# Substitutions in a minibinder against a Vagococcus DUF3343 protein

The target is a DUF3343 domain-containing protein from Vagococcus.

Target sequence: MDYLVAFNSTHQAMEVELWIKEAQLNARLIPTPESIAASCGLALKFNESSLASIVQHLRKNNQQVDMYQIVIDQQKLKTYVRCQMEGVLNE

Starting binder: SKELKKKIRKYRKMYKDAMRDMKEDERKAMRRYRRQLRRAGGGDGRRRRRIRRKMRRARRRYRKAMRNIRRYFGRVIRRLRRQLADA

Computed backbone of the complex, before any changes:
């Protein structure tokens, strides 16, 4: 399962990216997908293996972000489904 | 100071890495679109125009992301250099 975090500012995005690099997590900074509104234009894409570490960091540092699950349908189309950080850690 | 110089080097590396990674992701995306164009062939003009529109919109999103990264690092590094010069 792949996830995406949309940032509210470039400052926020780059501080998280720095932490990602220092923690050596498998995550990638990309342009925010067109279907996601109201963003600074930067997002972080990562998979389930990095999910717990990233969510814990964001919560510990009181980072307000919009989080999504990336869903690929039978026609290979990507859809971004809004989710809550609390819910994903309980699974 | 020594700490300021270290911080400036850290931000410069972060900037270079972020720009390099973004440019590589853009190249991969454009290669995918060019493959779609080849598969569409010359006989399906509507499909080809749709693919080209997607390419233009994607290219604009990469340019926006890189512009914002450049502006952010420009401001931060300039501020750190002023602090170093005042020390």
């Amino acid at each position: 399962m792949d996830y995406l975090v949309a940032f509210n500012s470039t400052h926020q995005a780059m501080e998280v990216e720095l932490w990602i690099k220092e923690a050596q997590l498998n995550a990638r900074l990309i342009p925010t997908p067109e279907s996601i509104a109201a963003s600074c234009g930067l997002a972080l894409k990562f998979n389930e293996s990095s999910l717990a570490s990233i969510v814990q960091h964001l919560r510990k540092n009181n980072q307000q972000v919009d989080m999504y699950q990336i869903v690929i349908d039978q026609q290979k189309l990507k859809t971004y489904v809004r989710c809550q950080m609390e819910g994903v850690l309980n699974e | 100071s020594k700490e300021l110089k270290k911080k400036i080097r850290k931000y410069r590396k972060m900037y270079k890495d972020a720009m390099r990674d973004m440019k590589e992701d853009e190249r991969k995306a454009m290669r995918r679109y060019r493959r779609q164009l080849r598969r569409a062939g010359g006989g399906d003009g509507r499909r080809r125009r749709r693919i080209r529109r997607k390419m233009r919109r994607a290219r604009r999103r990469y340019r926006k992301a890189m512009r914002n990264i450049r502006r952010y690092f420009g401001r931060v590094i300039r501020r750190l250099r002023r602090q170093l010069a005042d020390a």

All structures and binding effects described here are computed predictions, not measurements.

## 1. D21L and N68L

Q: The starting binder is the first reference. What happens when it receives D21L in helix 1 and N68L in helix 2?

A: The pair is predicted to boost binding, and this mutant becomes the reference. Binder D21 forms a salt bridge with target K21 but lies near the like charge of target E17; leucine removes both interactions. Binder position 68 trades a hydrogen bond to the target's C40 backbone for packing against its G41 and L42. Reduced repulsion, new nonpolar contact or both may explain the gain.

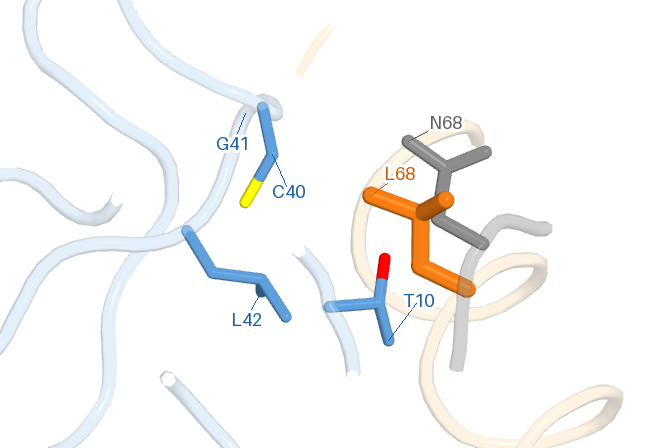
Binder N68L is shown with target T10, C40, G41 and L42, with the old side chain gray, the new one orange and target residues blue. The close-ups each come from a single predicted structure, whose polar contacts are dashed; the text counts only contacts that most of the models share.

## 2. M22P, Y72F and F73Y

Q: How does the binder fare with M22P in helix 1, plus Y72F and F73Y in helix 2?

A: A large loss is predicted, so the reference stays. Binder M22 rests against target L29, I30 and P31, whereas proline holds no lasting contact and may distort the helix. Both new aromatic rings lie against target M14 and L18. Proline is the likeliest cause, though it is not tested alone.

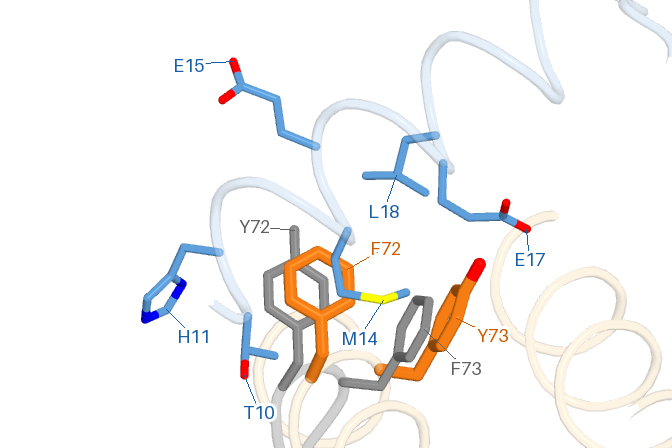
Binder Y72F and F73Y appear near target H11, M14 and L18.

## 3. D25Q and R57F

Q: What follows from D25Q in helix 1 and R57F in helix 2?

A: They are predicted to diminish binding sharply and are dropped. Binder D25 and R57 form salt bridges with target R28 and E34, respectively. Glutamine still touches target R28 and hydrogen-bonds to the target's L29 backbone, but phenylalanine hardly reaches E34. Binder R61 also loses its bridge to that glutamate. Together, these charge pairs appear important.

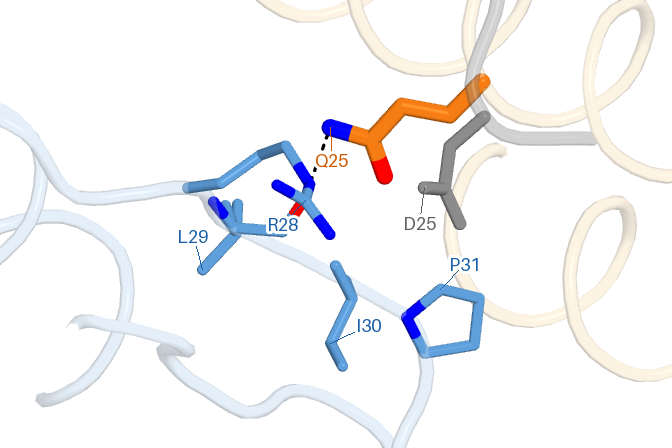
Binder D25Q sits beside target R28, L29, I30 and P31.

## 4. M14D, K28E and V76L

Q: What is the effect of M14D and K28E in helix 1, with V76L in helix 2?

A: The set is predicted to be advantageous and gives the new reference. Binder D14 keeps methionine's contact with target L18 and bridges to target K21, as binder D17 now does too. K28E turns a like-charge encounter with target R28 into a salt bridge. Neither residue at binder position 76 makes sustained contact here, so better charge matching is the probable explanation.

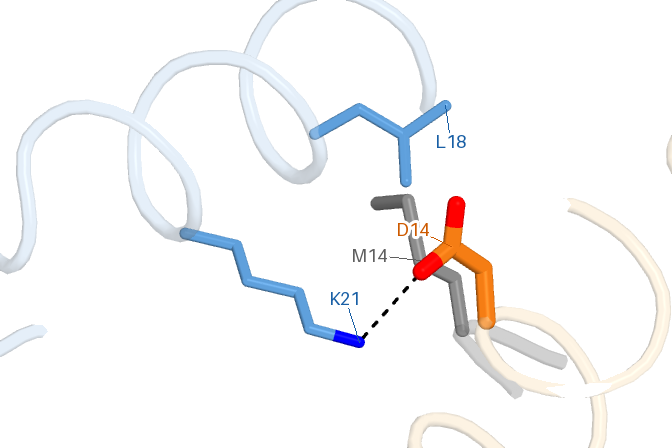
Binder M14D is drawn with target L18 and K21.

## 5. A29D, Y72G and F73Y

Q: How do A29D in helix 1 and Y72G and F73Y in helix 2 compare with the reference?

A: They bring a predicted gain and are carried forward. Binder D29 reaches target K78 in a salt bridge that alanine cannot make. Y72G gives up packing against target H11 and M14, while binder Y73 spreads across target M14, E17 and L18, hydrogen-bonding to E17. The pose also shifts: binder K10 regains a bridge to target E22, and binder D14 loses its bridge to target K21. No single substitution can take the credit.

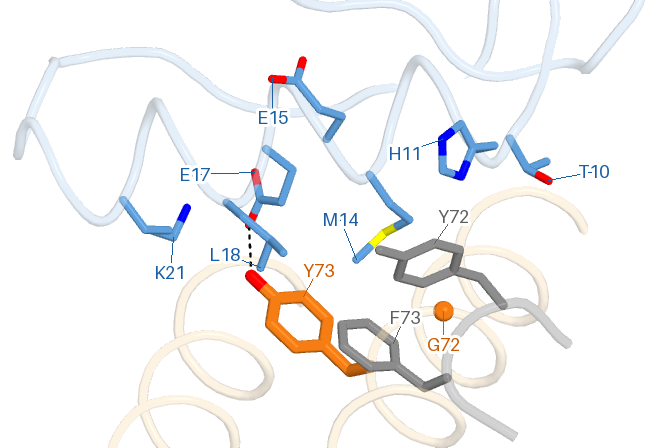
Binder F73Y and Y72G appear with target H11, M14, E17 and L18.

## 6. K2R, A18S and Q83E

Q: What do K2R and A18S in helix 1 and Q83E in helix 2 do?

A: They are predicted to be tolerated, leaving the reference in place. Binder A18 only grazes target E17 and K21, while serine's hydroxyl hydrogen-bonds to E17, without evident benefit. Binder positions 2 and 83 stay clear of the interface.

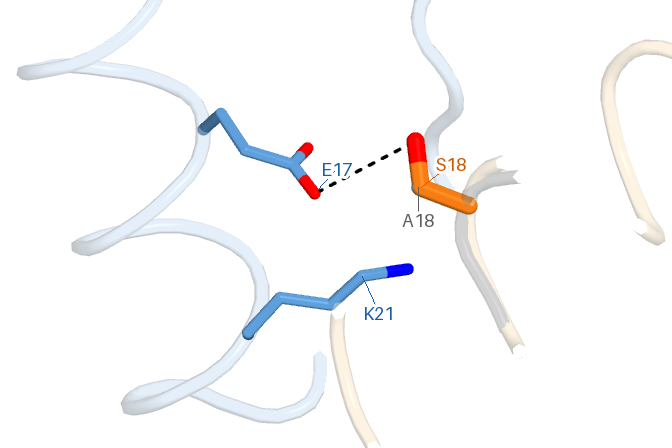
Binder A18S faces target E17 and K21.

## 7. A18S, Y62F and I69V

Q: What if A18S comes with Y62F and I69V in helix 2?

A: Predicted binding is about the same, and the reference stands. Binder F62 lies against target P31 just as tyrosine does, suggesting that the hydroxyl is dispensable. The shorter binder V69 keeps contact with target L42 but loses target L29. Binder S18 only brushes the target here.

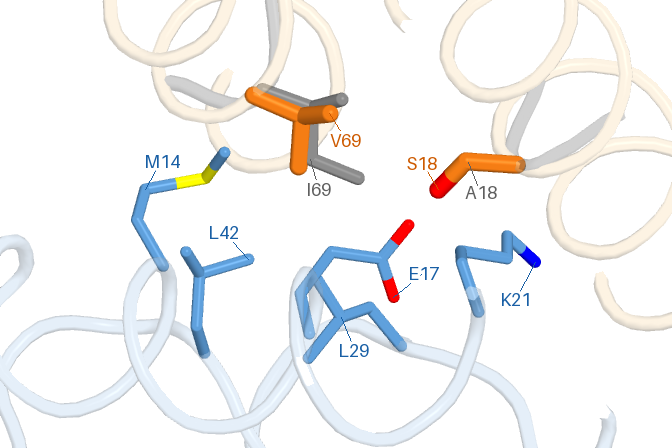
Binder I69V and A18S are shown among target E17, K21, L29 and L42.

## 8. A18S, Q36L and I69V

Q: How does Q36L in helix 1 combine with A18S and I69V?

A: The mutant is predicted to be neutral and is not kept. Both glutamine and leucine at binder position 36 lean on target L77, so a more hydrophobic partner seems to add little. Binder S18 hydrogen-bonds to target E17, and binder V69 again falls short of target L29.

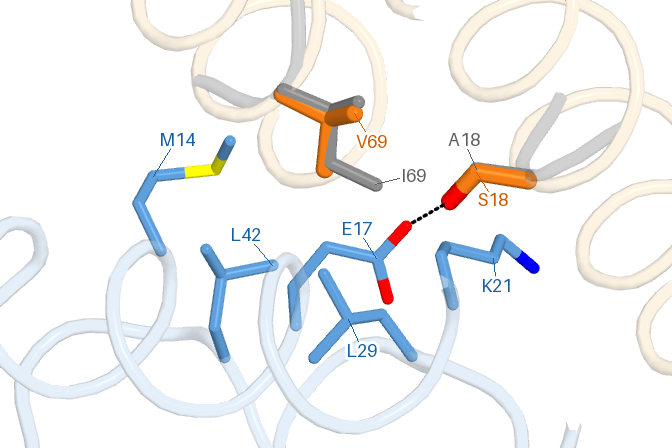
Target E17, K21, L29 and L42 are drawn around binder I69V and A18S.

## 9. Y11K, A18S and R47K

Q: What comes of Y11K and A18S in helix 1 with R47K in helix 2?

A: Little change in binding is predicted, so the reference remains. Binder Y11 rests on target L18, while lysine only skims target L18 and E22. Binder K10 loses its bridge to target E22, binder S18 bonds to target E17, and binder position 47 stays uninvolved. The lost contacts may be minor or offset.

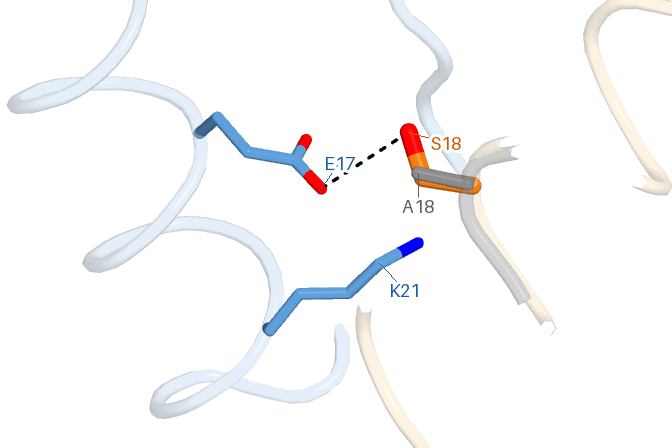
Binder A18S lies beside target E17 and K21.

## 10. Y11K and Q36L

Q: How does the binder respond to Y11K together with Q36L?

A: The pair is predicted to be tolerated, without displacing the reference. This time binder K11 exchanges tyrosine's contact with target L18 for a salt bridge to target E22, but the acidic binder D14 now sits near that same glutamate. These effects may cancel. Binder L36 maintains contact with target L77.

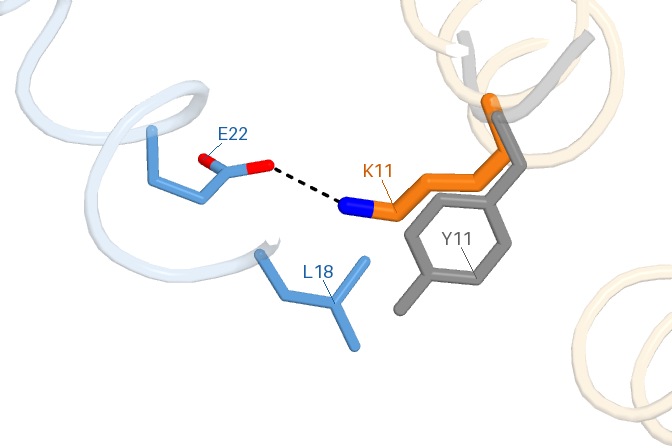
Binder Y11K is pictured with target L18 and E22.

## 11. A18K, L21A and D29N

Q: What happens with A18K, L21A and D29N, all in helix 1?

A: The combination is predicted to be severely damaging and is discarded. Binder K18 gains a salt bridge to target E17. However, L21A removes packing and a backbone hydrogen bond with target R28, D29N breaks the bridge to target K78, and binder E24 loses its bridge to target R28. These losses plausibly outweigh the new pair, though lysine's bulk could also contribute.

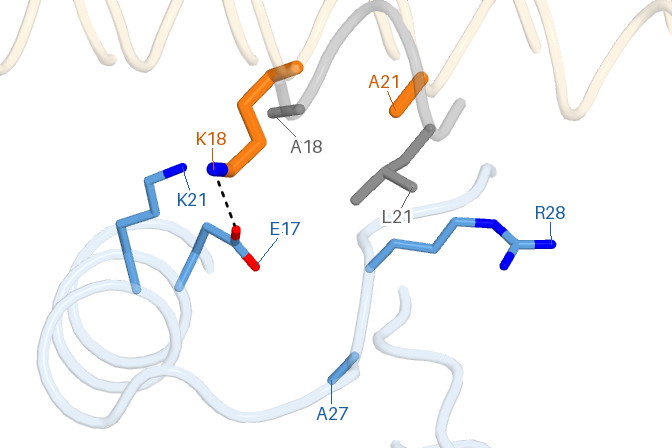
Binder A18K and L21A appear with target E17, K21, A27 and R28.

## 12. A18S and M66S

Q: What results from pairing A18S with M66S in helix 2?

A: Neither a clear gain nor a clear loss is predicted, and the reference holds. Binder position 66 has no persistent target contact with either residue. The hydrogen bond from binder S18 to target E17 again seems worth little, perhaps because water can satisfy both groups equally well.

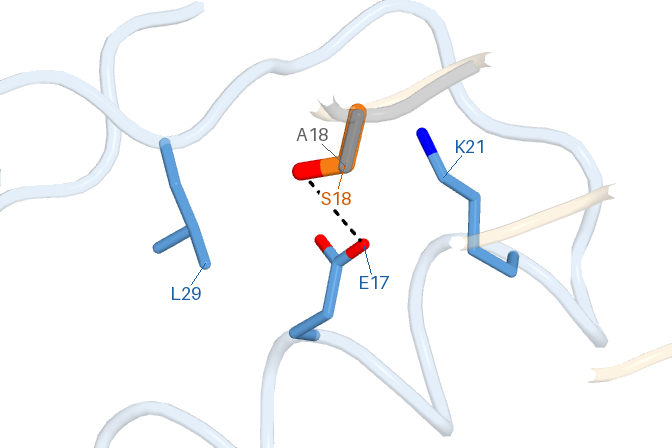
Binder A18S is shown near target E17, K21 and L29.

## 13. R39M, L68F and I69A

Q: How do R39M in helix 1 and L68F and I69A in helix 2 play out?

A: They are predicted to be tolerated but are not adopted. The larger binder F68 extends beyond target L42 to target T10, A13, M14 and L29. Meanwhile, I69A loses target L29 and L42, R39M releases target Q75, and binder M22 slips off target I30 and P31. The ring may compensate for these losses.

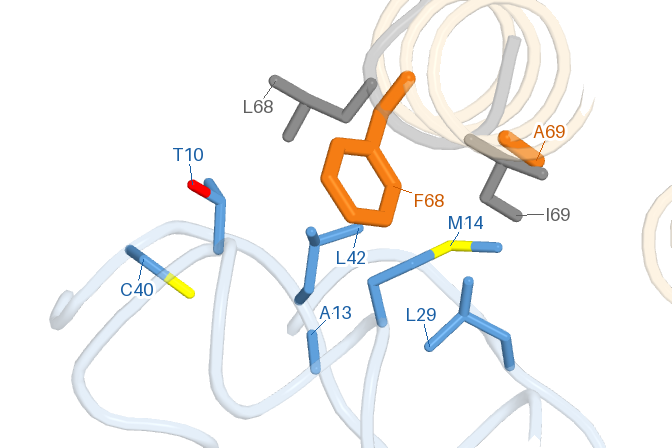
Binder L68F and I69A are drawn with target T10, A13, M14, L29 and L42.

## 14. L21D, R61I and Y62K

Q: What is the effect of L21D in helix 1 with R61I and Y62K in helix 2?

A: The predicted loss is large, and the reference is retained. The mutant cannot be placed reliably on the target, so its contacts are unknown. In the reference, binder L21 lies against target R28, binder R61 and Y62 meet target P31, and R61 bridges to target E34. Disrupting these together may leave both helices poorly anchored.

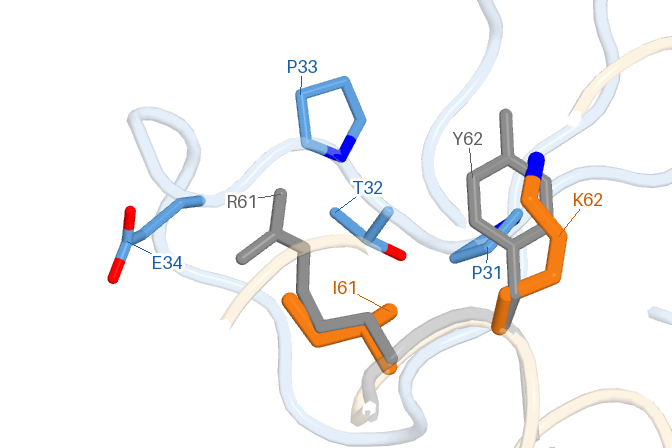
Binder R61I and Y62K, overlaid on the reference pose, appear with target P31, T32, P33 and E34.

## 15. K13R, D17E and R31A

Q: What do K13R, D17E and R31A in helix 1 change?

A: Binding is predicted to stay level, so none is kept. The longer binder E17 still touches target K21 but lacks aspartate's salt bridge, suggesting that this bridge is optional. Binder positions 13 and 31 make no regular target contact, although binder R32 loses its hydrogen bond to the target's K76 backbone.

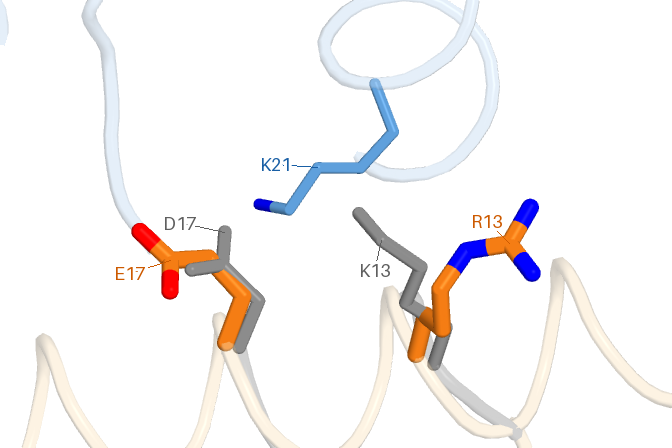
Binder D17E and K13R are shown with target K21.

## 16. D17E, A18S and R39E

Q: How does the binder fare with D17E, A18S and R39E in helix 1?

A: The prediction is neutral, and the reference is unchanged. D17E again drops the bridge to target K21, while binder S18 bonds to target E17. R39E removes packing and a hydrogen bond with target Q75, which, as with R39M, appears to cost little.

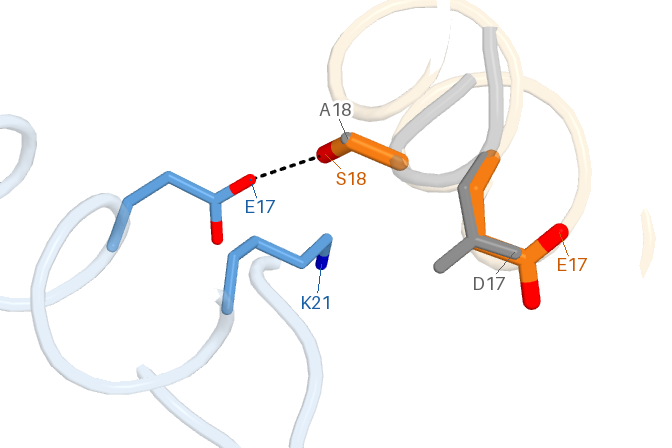
Binder A18S and D17E sit near target E17 and K21.

## 17. A18S and I69V

Q: What do A18S and I69V do without other substitutions?

A: They are predicted to be tolerated, and the reference stays. Binder S18 hydrogen-bonds to target E17, binder V69 keeps target L42 but loses target L29, and binder D17 no longer nestles against target K21. These changes seem either small or balanced.

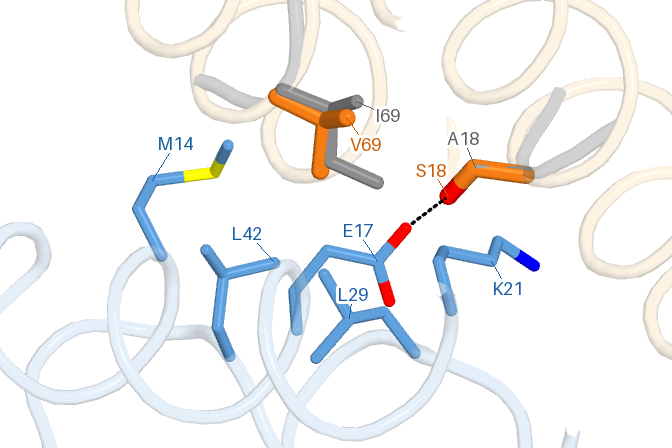
Binder I69V and A18S appear alongside target E17, K21, L29 and L42.

## The best design and what the predictions favor

Mutant 5 is best overall, with a large predicted gain over the start. It carries M14D, D21L, K28E, A29D, N68L, Y72G, F73Y and V76L.

Final binder: SKELKKKIRKYRKDYKDAMRLMKEDEREDMRRYRRQLRRAGGGDGRRRRRIRRKMRRARRRYRKAMRLIRRGYGRLIRRLRRQLADA

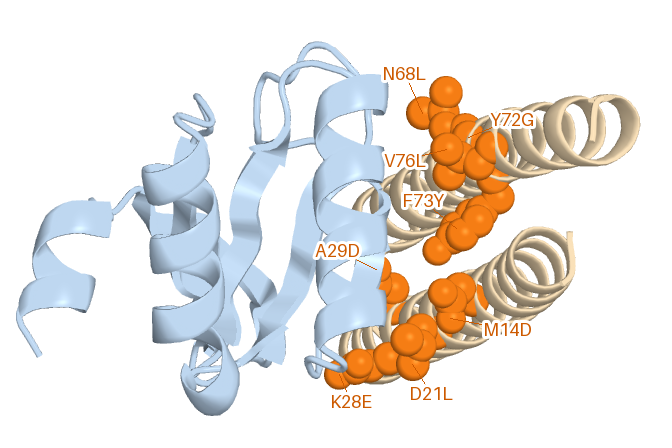
The final complex shows the target in pale blue and the binder in pale orange, with side chains that differ from the start as orange spheres.

The predictions favor hydrophobic packing flanked by matched charges, although grouped substitutions leave each position's role an inference. The packing uses binder L21 against target R28, binder M22 across target L29 to P31, and an aromatic residue at binder position 62 against target P31. Binder positions 68 and 69 suit nonpolar residues near target L29 and L42, with some freedom in how they share bulk. Binder Y73, alongside G72, covers target M14, E17 and L18.

Acidic residues at binder positions 24, 25, 28 and 29 complement target R28, K45 and K78, while those at binder 14 and 17 face target K21. Arginines at binder 57 and 61 pair with target E34. Binder positions 11, 36 and 39 are more permissive, and binder 18 accepts alanine or serine.

The predictions disfavor combinations that put proline at binder position 22, shrink or charge binder L21, or remove the binder's charges at 25, 29, 57 or 61.